Student: We start with a nanobody against a DUF4333 domain-containing protein from Nocardioides, each numbered sequentially along its chain.

Target: MAFNLRGGLLRNLIGIGVAIAIGLGWWGFSTFKEKADAPDVGECVTVSGTTTDADVEEAECGGDDVLYKVTADDGDCDLESEVNYTVEVNGSDAVDLCLFWEVEPGDCIKEGTTSDEKVDCATNKGTTVAKVVSVEDSADAKCASKQEFAFANKKRDVTVCITPNV

Nanobody: QVQLVESGGGLVQAGGSLRLSCAASGSILSIRSMGWYRQAPGKQREVVATSGFAGMIYYADSVKGRFTISRDNDKNTVDLQMNNLKPEDTADYYCRALIRREVLELPEYWGQGTQVTVSS

How does it sit?

Tutor: CDR2 lays F53 against the target's W101, E111, A130 and I162, and M56 against its A130, F149 and I162 to P164. In CDR1, R32 forms a salt bridge with target D116, and S33 hydrogen-bonds to target E111. CDR3 reaches target T51, N84, E111 and T113. All structures and outcomes here are computed, not measured.

Student: The first round is Y58->F. This CDR2 tyrosine rests on target T127 and V166. Is predicted binding stronger or weaker?

Tutor: Neither; about equal, so the incumbent stays. F58 keeps those contacts and adds target G126, suggesting the hydroxyl is dispensable, though binder L106 loses its backbone hydrogen bond with target T113.

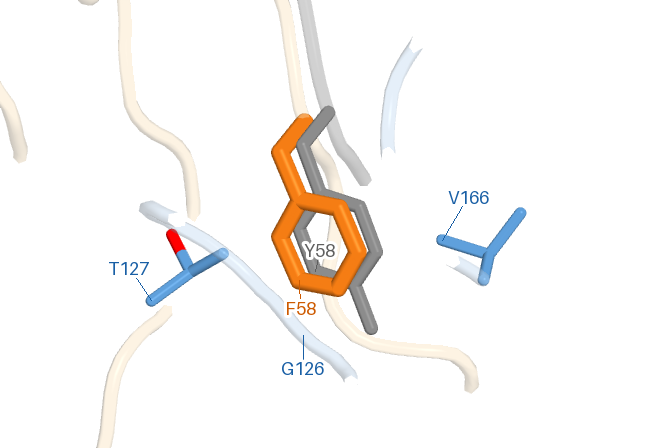
Y58->F beside target G126, T127 and V166, with the old side chain gray, the new one orange and the target's residues blue. These views use one predicted model apiece and draw its polar contacts as dashes; the description keeps to bonds found in a majority of the models.

Student: G55 grazes target F149, while CDR3's L104 and E105 touch target N84 and T51. Is binding better after G55->M/L104->Y/E105->N, or not?

Tutor: Not. It's predicted to be worse. No reliable pose emerges, so contacts can't identify a culprit.

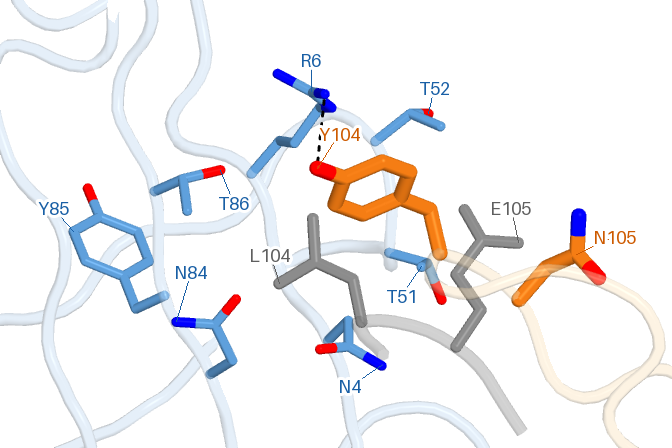
L104->Y/E105->N near target R6, T51 and N84.

Student: R32 pairs with target D116, and CDR3's R100 brushes target L79. What happens if we go with R32->M/R100->L?

Tutor: Predicted binding gets weaker, and the placement is uncertain. Losing positive charge beside an acidic surface is a plausible cause.

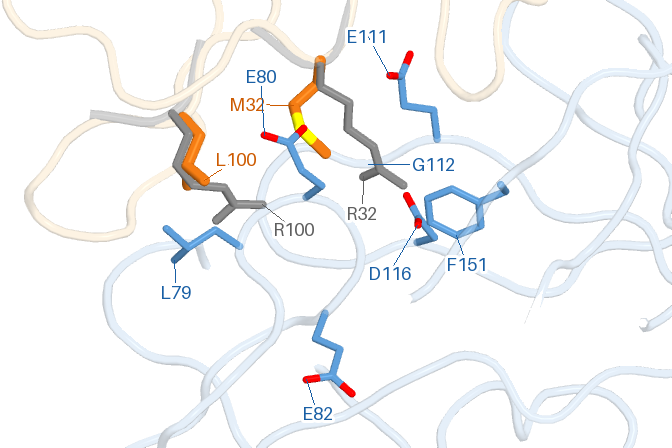
R32->M/R100->L laid onto the incumbent's pose, near target L79, E82 and D116.

Student: A54 in CDR2 leans on target F151. How would you characterise the impact of A54->G on the bound state?

Tutor: It's predicted to be stabilised, making this the incumbent. G54 only skims target F149 to F151, but neighbouring F53 gains target F151 and D116, and binder S30 hydrogen-bonds to target L79's backbone. Removing the methyl probably lets the ring settle closer.

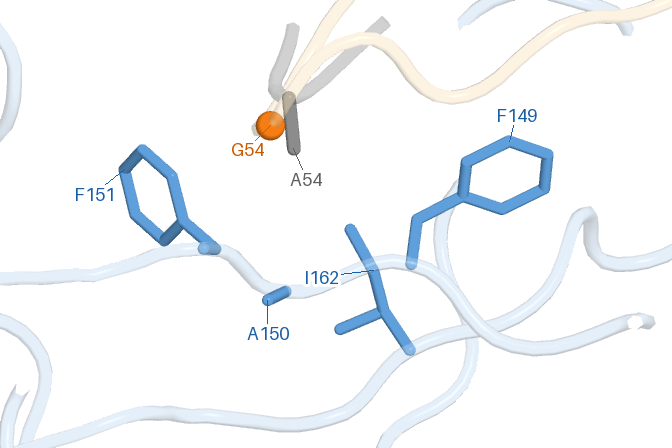
A54->G beside target F149, A150 and F151.

Student: Take that glycine, and CDR3's L106, which packs and backbone-bonds with target T113. Would you keep G54->R/L106->N or drop it?

Tutor: Drop it; predicted binding suffers, with no dependable pose. Arginine may crowd position 54, though the other edit could contribute.

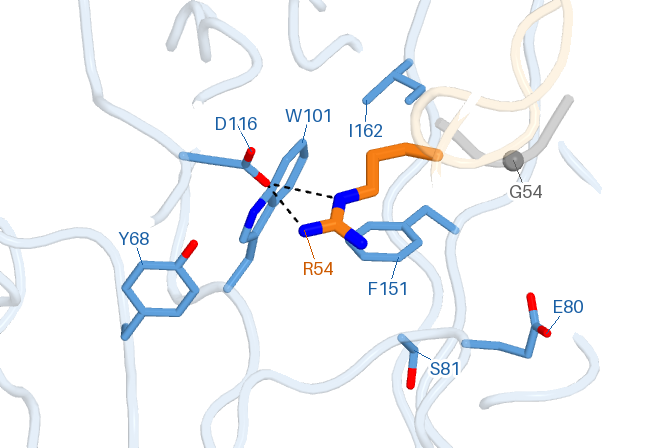
G54->R near target W101, D116 and F151.

Student: CDR2's T50 touches target T127, G54 skims target F151, and CDR3's V103 meets target N84. What does T50->H/G54->L/V103->M do to the strength of the complex?

Tutor: Weakens it greatly, by prediction, leaving the pose unresolved. Bulk at 54 is again a suspect, but it isn't isolated.

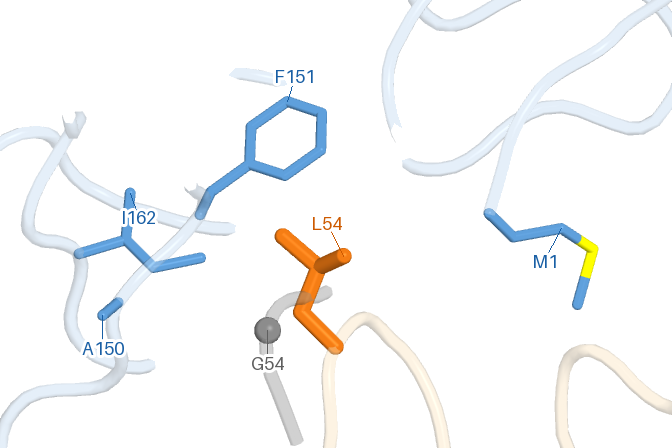
G54->L near target A150, F151 and I162.

Student: E108 in CDR3 has no steady target contact. With E108->L, stronger or weaker?

Tutor: Weaker, as modelled. Leucine finds no steady partner either, and binder S30 loses its bond to target L79. Local contacts don't explain this.

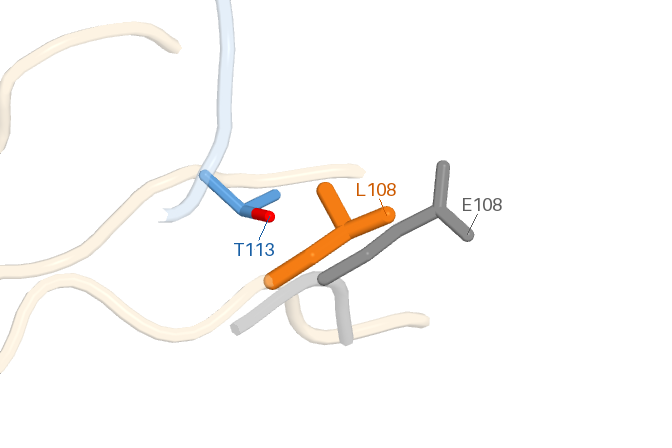
E108->L near target T113.

Student: V103 sits against target N84. Is binding better after V103->T?

Tutor: Not better; about unchanged in the prediction, so we retain valine. Threonine hardly reaches target N84, suggesting that contact matters little.

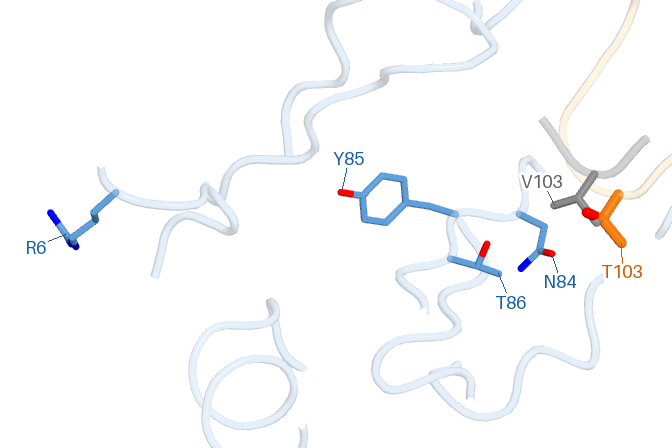
V103->T near target N84, Y85 and T86.

Student: M56 fills the patch around target F149 and I162, Y58 touches target T127 and V166, and V103 meets target N84. What happens with M56->I/Y58->H/V103->H?

Tutor: Predicted binding gets much weaker, and no convincing pose remains. Branched isoleucine may fit where flexible methionine lay only poorly, but the edits can't be separated.

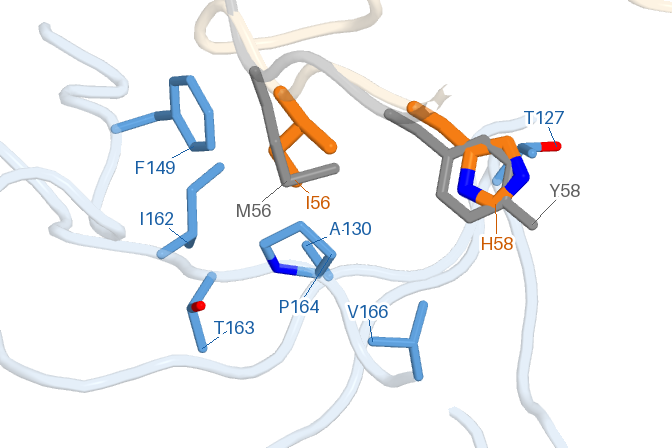
M56->I/Y58->H near target T127, F149 and I162.

Student: R32 pairs with target D116, CDR3's L98 touches target E111, and R100 grazes target L79 and E82. How does R32->V/L98->F/R100->Y affect the bound state?

Tutor: It's predicted to be strongly destabilised, without a trustworthy pose. Both arginines are gone again, consistent with a preference for positive charge here.

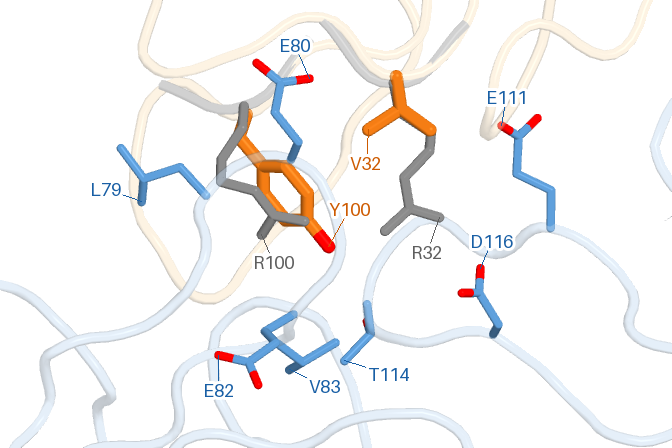
R32->V/R100->Y laid onto the incumbent's pose, near target E80, E82 and D116.

Student: T50 contacts target T127, L98 contacts target E111, and E108 has no steady partner. Keep or drop T50->H/L98->R/E108->L?

Tutor: Keep it as the incumbent; predicted binding improves. H50 rests on target T128, R98 forms a salt bridge with target E111, and L108 remains unengaged. Binder F53 adds target I109 and K110, and Y58 hydrogen-bonds to target G126's backbone, though S30 lets go of target L79. Since E108->L alone hurt, the gain likely involves the other edits, perhaps the new charge pair.

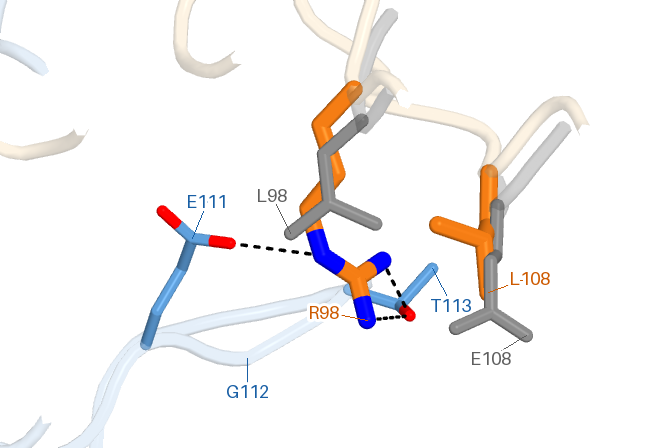
L98->R/E108->L beside target E111, G112 and T113.

Student: Y58 now has that bond and lies along target G126 to T128, while CDR3's P107 has no steady contact. What does Y58->F/P107->D do to the complex?

Tutor: Strengthens it greatly in the prediction, so it becomes the incumbent. F58 keeps the packing without the bond, and D107 just brushes target T113. Binder R32 leaves target D116 to pack on E80 and, along with binder S30, bond to target L79's backbone. Y58->F was neutral earlier, so replacing proline may let CDR3 rearrange, but neither edit is isolated in this background.

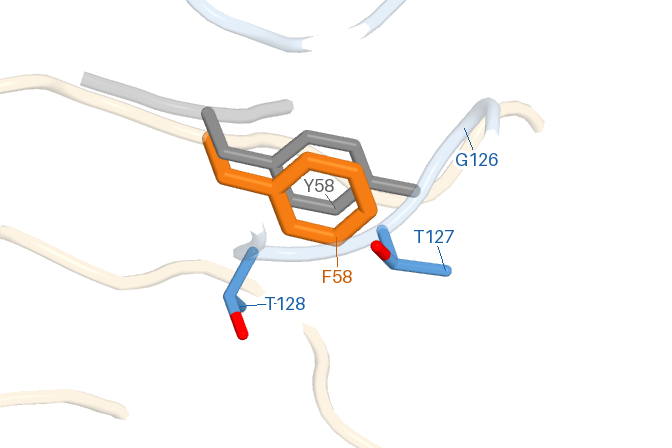
Y58->F beside target G126, T127 and T128.

Student: F58 covers target G126 to T128. With F58->G, stronger or weaker?

Tutor: Predicted weaker. Glycine scarcely reaches target T127, and binder F53 loses target K110. New contacts from binder H50 and R98 apparently can't replace the ring's broad surface.

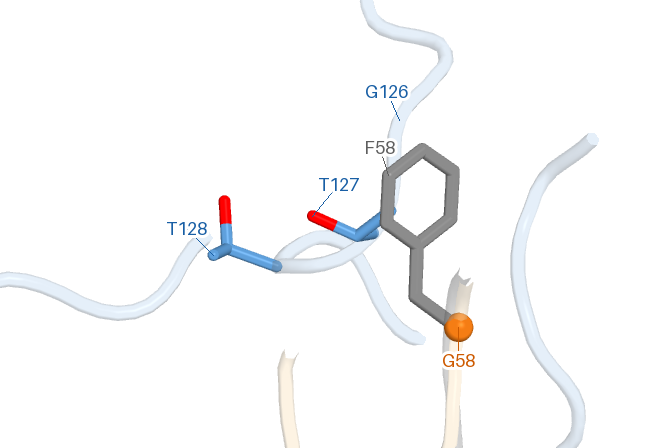
F58->G beside target G126, T127 and T128.

Student: F53 nestles among target W101, I109, F151 and I162. R98 now pairs with target E111 and D116 and bonds to the G112 and T113 backbone. L104 grazes target N84. Is binding better after F53->V/R98->Y/L104->W?

Tutor: No, it's predicted to be worse, and the pose shifts. V53 reaches less of the pocket, Y98 only packs on target T113, and W104 finds target N4 to R6 and T51. Those new contacts seemingly don't repay the lost packing and salt bridges.

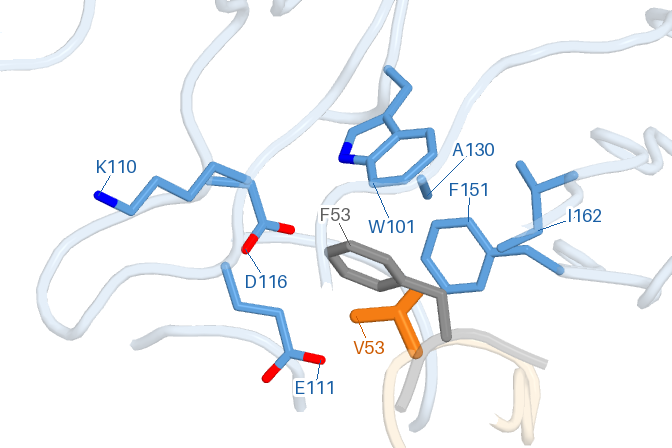
F53->V among target W101, E111, F151 and I162.

Student: R98 holds target E111 and D116, while CDR3's E102 has no steady partner. What happens with R98->G/E102->S?

Tutor: Predicted binding gets much weaker. G98 hardly touches target E111, and S102 stays free. Binder R32 returns to target D116, giving up its bonds to L79 and E80. Losing R98's network is the likelier cause.

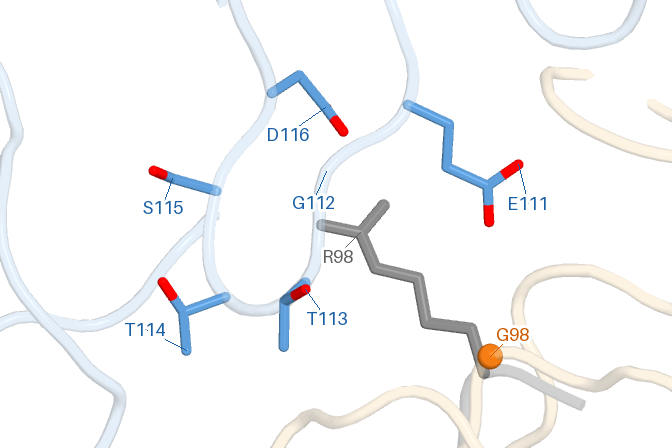
R98->G beside target E111 through D116.

Student: R100 now hydrogen-bonds to target N84 and the E82 backbone, L106 rests on target T114, and L108 on target T113. What is the impact of R100->Y/L106->N/L108->H on the bound state?

Tutor: It's sharply destabilised in the model, and the pose moves. Y100 only grazes target N84, and N106 and H108 only brush the loop around target T113. Lost hydrogen bonds and packing probably both contribute.

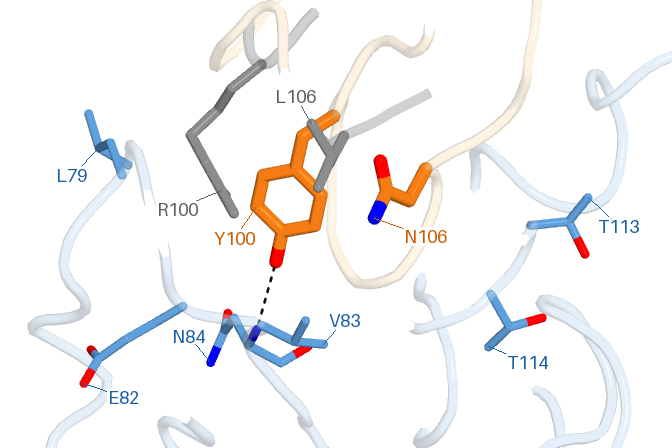
R100->Y/L106->N near target E82, N84, T113 and T114.

Student: R98 grips the target's E111 to D116 loop, and L104 skims target N84. Keep or drop R98->W/L104->K?

Tutor: Drop it; predicted binding suffers badly. K104 gains salt bridges with target D93 and D96, but W98 merely packs on target T113, and binder R32 again retreats to target D116. Added charge elsewhere apparently can't substitute for arginine at 98.

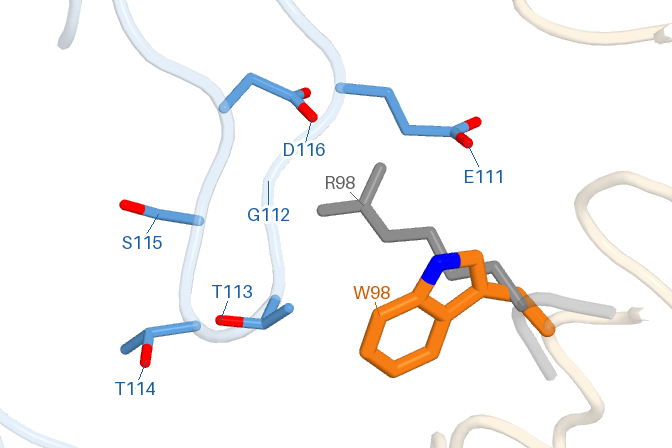
R98->W beside target E111 through D116.

Student: Which design is best overall, and what does this target want?

Tutor: The incumbent from round twelve, carrying T50->H/A54->G/Y58->F/L98->R/P107->D/E108->L. It has a confidently modelled interface and is predicted to bind far better than the start.

Final design: QVQLVESGGGLVQAGGSLRLSCAASGSILSIRSMGWYRQAPGKQREVVAHSGFGGMIFYADSVKGRFTISRDNDKNTVDLQMNNLKPEDTADYYCRARIRREVLELDLYWGQGTQVTVSS

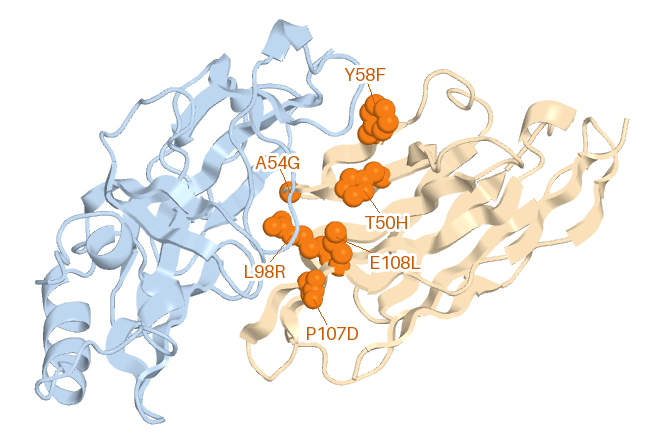
The whole final complex, with the target pale blue, the binder pale orange and side chains that differ from the start as orange spheres.

Tutor: The predictions favor a hydrophobic CDR2: F53 and M56 on the target patch around W101, A130, F149, F151 and I162, glycine at 54 to leave room, and an aromatic ring at 58 over target G126 to T128.

Beside that, they favor positive charge and hydrogen-bond donors. Binder R98 pairs with target E111 and D116, with S33 and H50 also bonding to E111. Binder R32 and R100 engage the target's L79 to N84 stretch, while L106 and L108 cover target T114 and T113, with aspartate replacing proline between them.

They disfavor bulk at 54, stripping the ring from 53 or 58, and replacing those arginines with uncharged residues. Only the ring at 58 among these is tested alone, so the other warnings are inferences from combined edits.